Side-chain substitutions in a nanobody directed at a cupin domain

The target was the C-terminal cupin domain of a type II phosphomannose isomerase from an Alphaproteobacteria bacterium.

Target sequence: MTLNTAINRVQRYACDLEAYKIGDSDTRPWGSYVVTGVGPLKDGSEYCEKTITLMPGKILSLQSHELRTELWRVEEGTLTVVLNRQRLTLNAGDTLNIPLRSVHCMANLTGYPCKVYEKQTGICREEDIIRYVDAYGRKAQTIDDAKASVTLYREILDEIKS

Starting nanobody, numbered sequentially along the chain: QVQLVESVGGLVQPGDSLRLSCAASGPRYRIGSMAWFRQVPGKEREFVSHINKLGITNYADSVEGRFTISRDSAKRTVYLQMNTLAPEDTAAYYCAANSIISIYASRESDYDSWGQGTLVTVSS

Predicted complex (target, then binder):
Amino acid sequence: MTLNTAINRVQRYACDLEAYKIGDSDTRPWGSYVVTGVGPLKDGSEYCEKTITLMPGKILSLQSHELRTELWRVEEGTLTVVLNRQRLTLNAGDTLNIPLRSVHCMANLTGYPCKVYEKQTGICREEDIIRYVDAYGRKAQTIDDAKASVTLYREILDEIKS
Amino acid sequence: QVQLVESVGGLVQPGDSLRLSCAASGPRYRIGSMAWFRQVPGKEREFVSHINKLGITNYADSVEGRFTISRDSAKRTVYLQMNTLAPEDTAAYYCAANSIISIYASRESDYDSWGQGTLVTVSS
Repeated sequence: MTLNTAINRVQRYACDLEAYKIGDSDTRPWGSYVVTGVGPLKDGSEYCEKTITLMPGKILSLQSHELRTELWRVEEGTLTVVLNRQRLTLNAGDTLNIPLRSVHCMANLTGYPCKVYEKQTGICREEDIIRYVDAYGRKAQTIDDAKASVTLYREILDEIKS
Repeated sequence: QVQLVESVGGLVQPGDSLRLSCAASGPRYRIGSMAWFRQVPGKEREFVSHINKLGITNYADSVEGRFTISRDSAKRTVYLQMNTLAPEDTAAYYCAANSIISIYASRESDYDSWGQGTLVTVSS
């Protein structure tokens, strides 16, 4: 099975899943999000825009996506990021590309809320999440390819706890 | 809107070194990533090197070990130090930029702003 064949199978399955709607929101242990935009693109793909509020001392799960890329812009505050083998710090105004299948997370190591604009491009479904580590007890998958990312995640989690 | 201006290239001998610079101007453009591409006449433009705002760099296999990309954030300038030049390095060199930080960006479509190009000739 080639990579393109695997992607096509996942895309057909994902079309049966509910797409995001403007106003969709949720409160999570780390903060909250609100969907602020959705729509088709000229090439037949979709986009979904969210505003994410990440509370002080919180970290999202370490995850990847099969069907979408993401663009993150820091609107307020300072964001700590794991992206594959890199630990990055982004300040307000910085924009970061999250490639397809990249292993990533965001964390707020400051004492103030951090706001992040996220634009997803591709097929945008909440269920398109592979979790590798989750600070809040949700089920996660461990794979060898993610070892460097998991190490960075655990270091950040230790800093939050200290 | 950003304007990218490459330094003047040159004519050099095999084994020589040459340093190119590219300065970005434009008061509202935030630079996330910058790159060098090159084009031999009659061929497609090819990736040379990339650097982002965070200092992460990438190189095409053909230049790794010989070329070094660097930046001066205060001057909004990227540099390409080209060592051990060979006739196959003869090309027009183009500076490119995008406001998005990427850890790897080797495709023309990864960049939204381009310089006019500068010619580097390595005599055969």

All structures and binding effects described here are computed estimates that await experimental confirmation.

1. Substituting Met34 to Ala in CDR1 and Ile103 to Leu in CDR3 was predicted to render the binder more potent at binding the target. Ile103 had rested against target Leu83 alone, whereas leucine also reached target Gln86 and Leu88, perhaps because it branches farther from the backbone. Position 34 made no lasting target contact in either form, and binder Arg30 lost its hydrogen bond to the backbone of target Gly93. The broader packing offered a plausible explanation, although neither substitution was tested alone. This variant became the baseline.

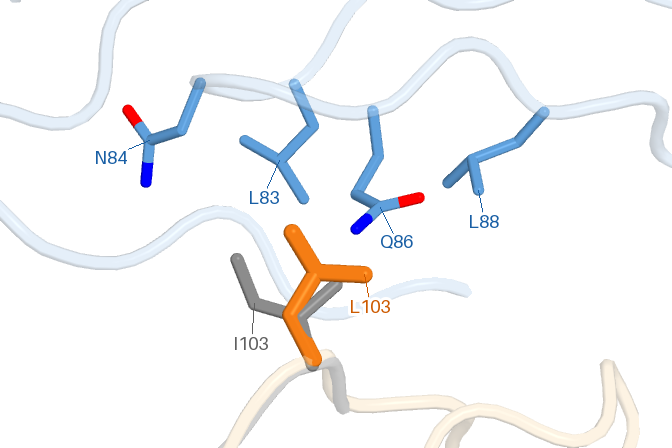
Ile103 to Leu beside target Leu83, Asn84, Gln86 and Leu88, with the old side chain in gray, the new one in orange and target residues in blue. Here and below, any dashes link polar atoms that lie close in one sampled model; only those that persist from model to model count as bonds in the text.

2. According to the model, Ile101 to Leu with Leu103 to Ser, both in CDR3, likely diminished binding greatly. Ile101 had packed against target Asp94, Thr95 and Leu96 while forming backbone-to-backbone hydrogen bonds with Thr95 and Asn97. The variant could not be placed reliably on the target. Altered branching may have disturbed this strand pairing, and the small, polar serine was probably a poor partner for the target leucines. Neither substitution was kept.

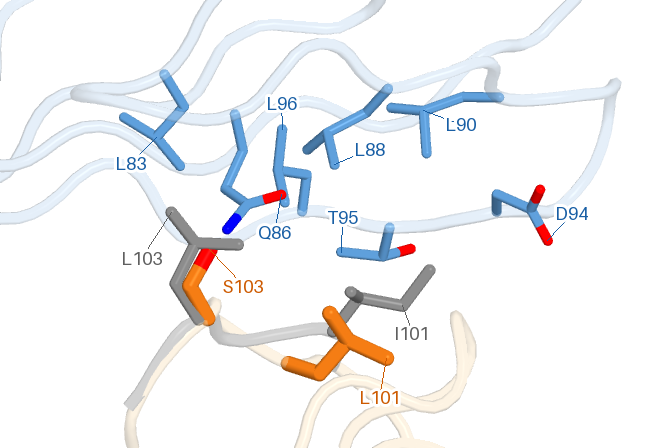
Ile101 to Leu and Leu103 to Ser, superimposed on the baseline pose, near target Leu83, Leu88 and Asp94 through Leu96.

3. As a result of Ile101 to Leu and Ser102 to Met, predicted affinity decreased sharply, and the baseline stood. Binder Ser102 had only grazed target Asn97, and no dependable pose emerged to show what methionine did there. A second large loss involving Leu101 suggested that shape mattered at this position as well as hydrophobicity, though the methionine could also have contributed.

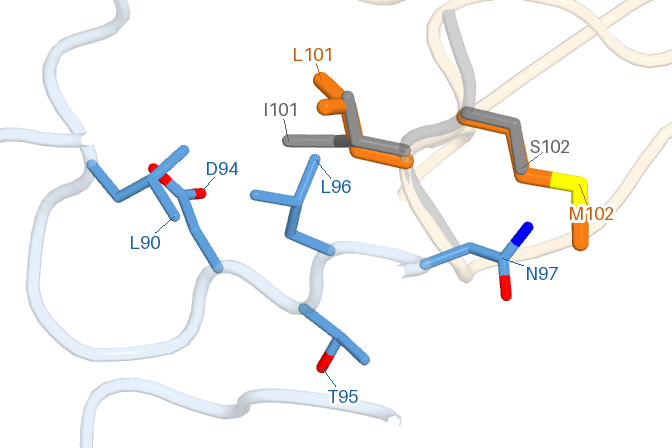
Ile101 to Leu and Ser102 to Met, overlaid on the baseline pose, beside target Leu90 and Asp94 through Asn97.

4. The single CDR3 substitution Ile100 to Thr rendered the binder far less potent in the model. Isoleucine had lain against target Leu71, Thr95 and Asn97, whereas the variant had no well-defined binding mode. Threonine retains the branched shape but is smaller and carries a hydroxyl, so the site appeared to need nonpolar bulk. Ile100 was retained.

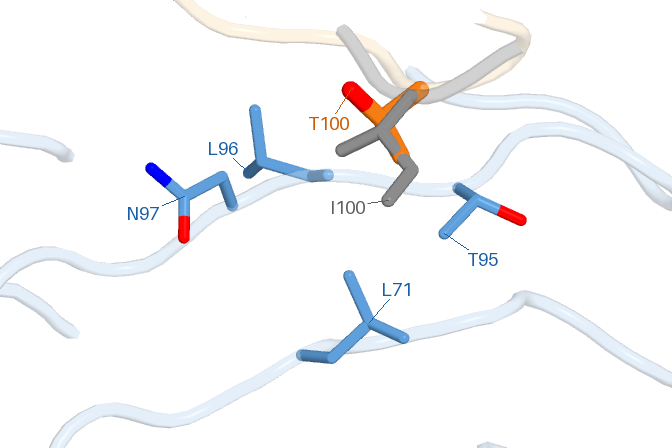
Ile100 to Thr, placed on the baseline pose, with target Leu71, Thr95, Leu96 and Asn97.

5. The model indicated that Leu54 to Met in CDR2, together with Leu103 to Val, likely diminished binding. Both binder leucines had touched target Leu88, and Leu103 had also met Leu83 and Gln86. The new contacts were uncertain, but the shorter valine and more flexible methionine may have covered this largely nonpolar patch less well. The variant was set aside.

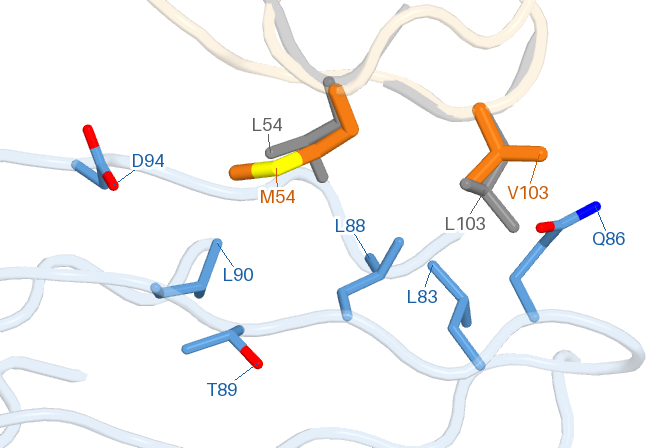
Leu103 to Val and Leu54 to Met near target Leu83, Gln86, Leu88 and Leu90.

6. As a result of Leu54 to Phe, computed affinity increased. Leucine had contacted only target Leu88, while phenylalanine kept that contact and extended to Thr89 and Leu90. The gain belonged to this substitution alone and probably arose because the broad ring buried more of the target strand. Phe54 entered the baseline.

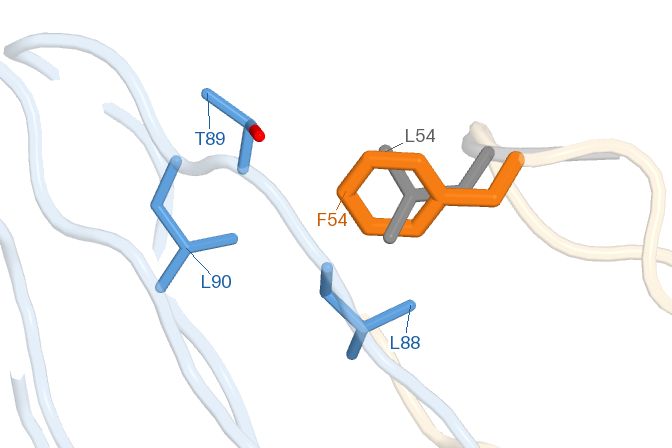
Leu54 to Phe beside target Leu88, Thr89 and Leu90.

7. Phe54 to Tyr with Ile101 to Phe was predicted to render the binder much less potent. The baseline packing along target Leu88 through Leu90 and Asp94 through Leu96 gave way to an unresolved pose. A ring at position 101 may have been too bulky for close backbone pairing, or the tyrosine hydroxyl may have been costly to bury. Both substitutions were discarded.

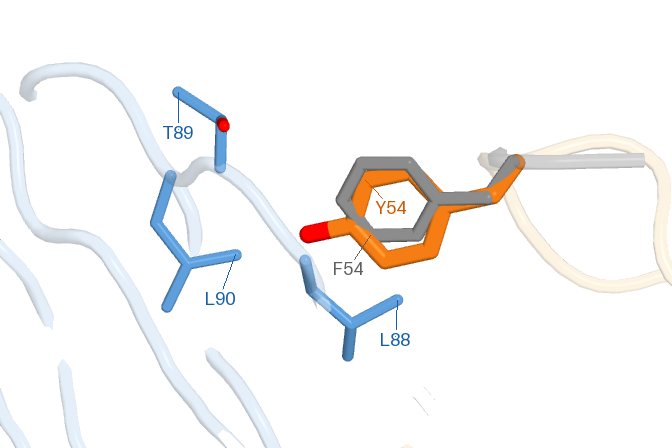
Phe54 to Tyr, superimposed on the baseline pose, with target Leu88, Thr89 and Leu90.

8. Judging from the model, Ile100 to Val with Ile101 to Met likely weakened binding severely. The two isoleucines had together covered target Leu71 and the strand from Asp94 to Asn97, and no trustworthy complex was obtained without them. Both replacements were nonpolar, which again implied that hydrophobicity alone was insufficient in this part of CDR3. The baseline was unchanged.

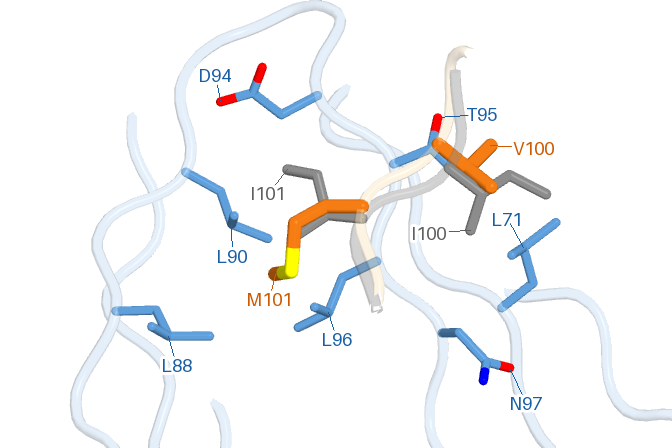
Ile101 to Met and Ile100 to Val, overlaid on the baseline pose, near target Leu71, Leu90 and Asp94 through Asn97.

9. Following Asn98 to Thr and Tyr104 to Glu in CDR3, predicted affinity increased. Neither position touched the target consistently before or after, and binder Ile100 lost its packing against target Thr95, so the contacts did not explain the gain. An effect on loop conformation or overall charge was possible. Both substitutions were carried forward.

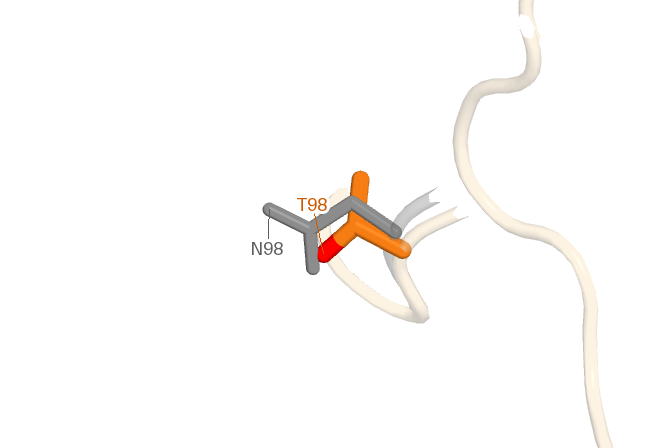
Asn98 to Thr, with no target residue near enough to be drawn.

10. Phe54 to Arg with Ile100 to Leu rendered the modelled binder far less potent. Phe54 had covered target Leu88 through Leu90, and Ile100 had met Leu71 and Asn97, but the placement of the variant was unreliable. Arginine would have brought a charge to a nonpolar patch, and leucine would have reshaped the packing beside the paired strand. Either could have caused the loss, and neither was adopted.

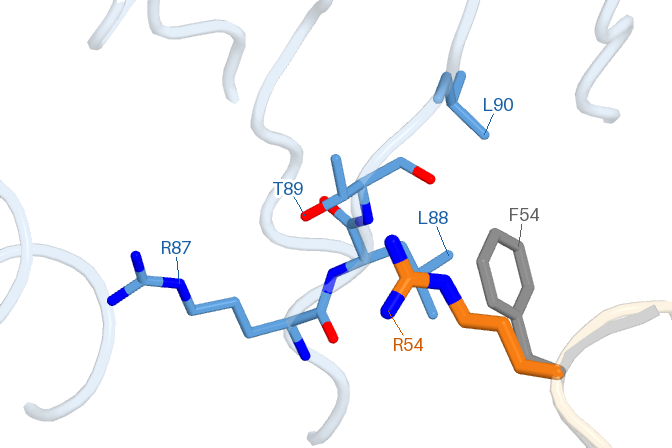
Phe54 to Arg, placed on the baseline pose, beside target Arg87, Leu88, Thr89 and Leu90.

11. According to the model, Phe54 to Met with Ile100 to Val likely diminished binding, and the baseline was kept. Methionine retained target Leu88 but gave up Thr89 and Leu90, while valine preserved the contacts with Leu71 and Asn97 and added Thr95. Loss of the ring's reach was the more evident explanation, although it was not isolated. Because a pose survived here, Val103 and Met101 became the likelier causes of the uncertain poses in variants 5 and 8, allowing for the different baselines.

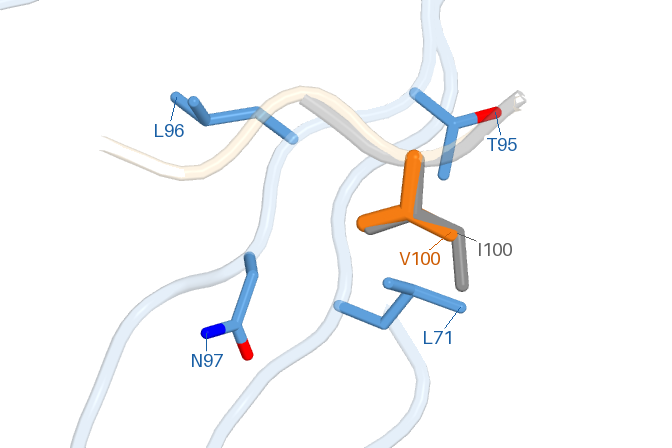
Ile100 to Val with target Leu71, Thr95, Leu96 and Asn97.

12. After Arg30 to Ala in CDR1, computed affinity approximately held. Arginine had leaned on target Gly93, whereas alanine made no persistent contact, and binder Lys53 also ceased to pack against target Asp94. These packing contacts therefore seemed to contribute little. The baseline retained Arg30.

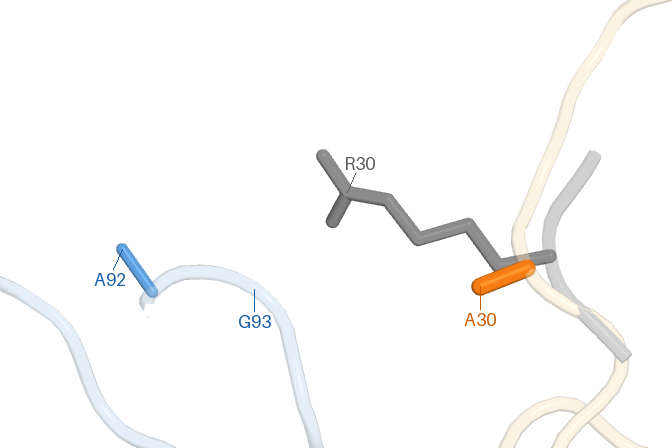
Arg30 to Ala beside target Ala92 and Gly93.

13. Ser99 to Asp in CDR3 was predicted to render the binder neither appreciably more nor less potent. Both residues merely brushed target Thr95, so the added carboxylate presumably found neither a partner nor an obstacle. Ser99 remained in the baseline.

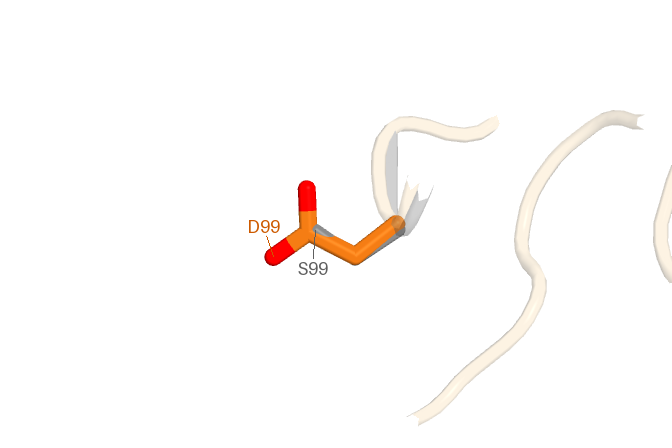
Ser99 to Asp, with no target residue close enough to appear.

14. The model suggested that Arg28 to Thr in CDR1, combined with Gly55 to Asp in CDR2, likely enhanced binding. Neither position engaged the target steadily in either form, leaving the gain unexplained by contacts. The pair made the binder more negative and may have altered the loop carrying Phe54, but the separate contributions were unknown. The variant became the baseline.

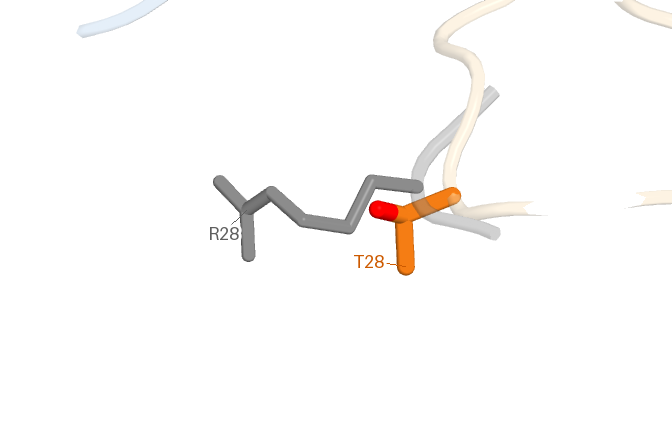
Arg28 to Thr, with no target residue within drawing range.

15. As a result of Ile101 to Trp and Ser102 to Met, expected affinity fell steeply. The model gave no reliable pose in place of the one in which Ile101 paired with target Thr95 and Asn97. Tryptophan was plausibly too large for the site, although Met102 had now featured in two large losses and could not be excluded. The baseline stood.

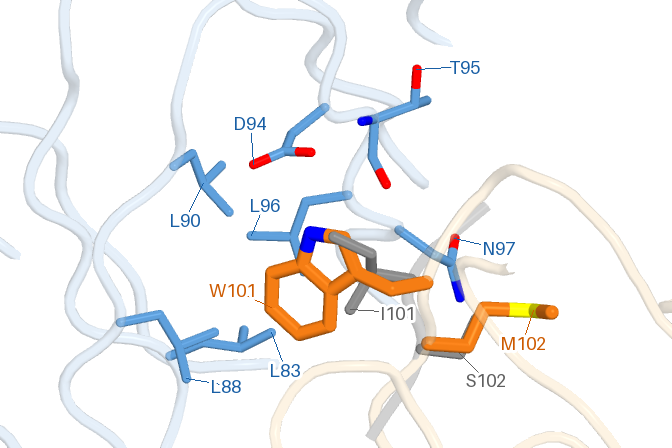
Ile101 to Trp and Ser102 to Met, superimposed on the baseline pose, near target Leu83, Leu88, Leu90 and Asp94 through Asn97.

16. Lys53 to Tyr in CDR2 rendered the binder far less potent by prediction. Lysine had formed a salt bridge with target Asp94, which neutral tyrosine could not reproduce, and the bound arrangement became uncertain. The result pointed to an important charge pair, though the ring might also have fitted poorly. Lys53 was retained.

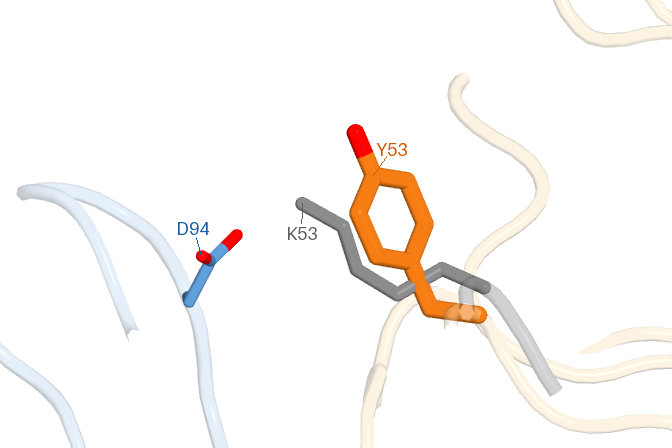
Lys53 to Tyr, overlaid on the baseline pose, beside target Asp94.

17. On the model's evidence, Ile101 to Leu with Leu103 to Asn likely diminished binding greatly. In this baseline, Leu103 lay against target Leu83 and Gln86, and Ile101 still paired with the target strand. The variant yielded no convincing complex and was dropped. As in variant 2, a change of shape at position 101 was confounded with a polar residue facing a target leucine.

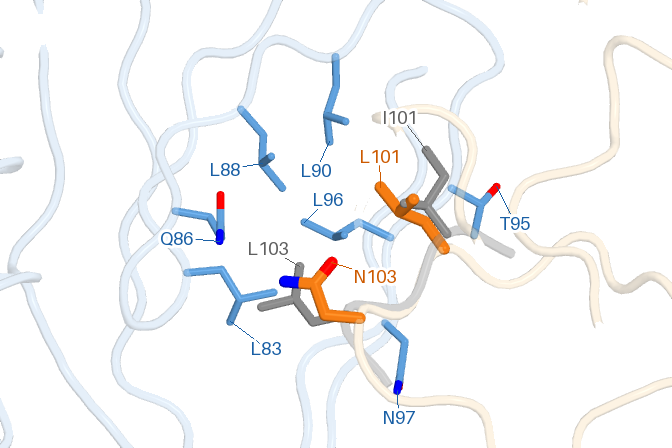
Ile101 to Leu and Leu103 to Asn, placed on the baseline pose, near target Leu83, Gln86 and Thr95 through Asn97.

18. With Ser99 to Ile and Leu103 to Gln, predicted affinity decreased sharply, and neither substitution was kept. Ser99 had scarcely met target Thr95, while Leu103 had packed against Leu83 and Gln86; their replacements could not be positioned with confidence. This loss occurred with Ile101 intact, supporting a nonpolar preference at position 103, although the bulkier Ile99 might itself have distorted CDR3.

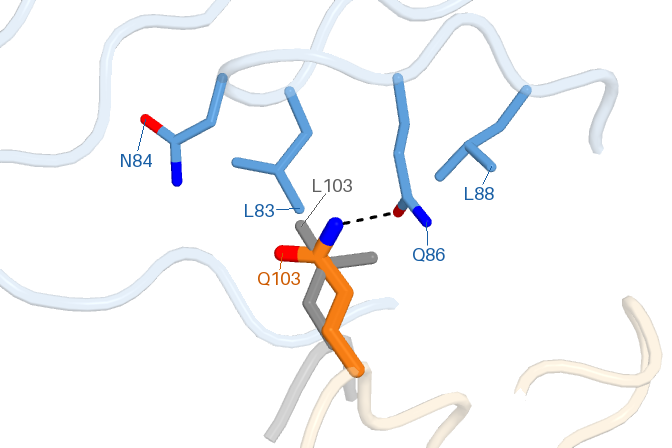
Leu103 to Gln with target Leu83, Asn84, Gln86 and Leu88.

The best design overall was variant 14, which was predicted to bind far better than the starting nanobody. It carried Arg28 to Thr, Met34 to Ala, Leu54 to Phe, Gly55 to Asp, Asn98 to Thr, Ile103 to Leu and Tyr104 to Glu, and its interface was modelled with confidence.

Final sequence: QVQLVESVGGLVQPGDSLRLSCAASGPTYRIGSAAWFRQVPGKEREFVSHINKFDITNYADSVEGRFTISRDSAKRTVYLQMNTLAPEDTAAYYCAATSIISLEASRESDYDSWGQGTLVTVSS

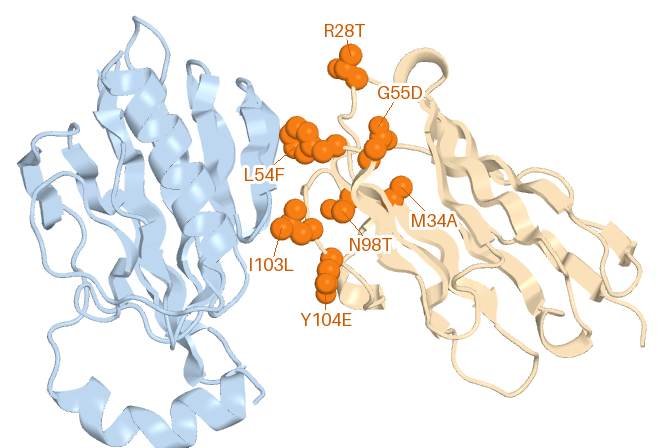
The whole final complex, with the target in pale blue, the binder in pale orange and side chains that differ from the start as orange spheres.

Taken together, the predictions favored a binder that paired its CDR3 backbone with target Thr95 and Asn97 and covered the neighboring leucines with closely fitting nonpolar side chains. Isoleucine was preferred at binder position 101, against target Asp94 through Leu96, and at position 100, against Leu71 and Asn97. Leucine at binder position 103 suited target Leu83 and Gln86, and phenylalanine at position 54 suited Leu88 and Leu90. Binder Lys53 supplied the positive charge for target Asp94. Binder Arg30 also bridged to Asp94 in the final model and hydrogen-bonded to the backbone of target Ala92, although its earlier removal had made little difference. Binder Ile56 touched target Gln86 but was never varied.

The predictions disfavored threonine at binder position 100 and tyrosine at position 53, each tested alone. Every variant that replaced Ile101 or put a polar residue at position 103 also fared much worse, though each carried two substitutions. The favored course was thus to preserve the two isoleucines and the lysine, broaden the nonpolar packing beside them, and explore positions outside the direct interface.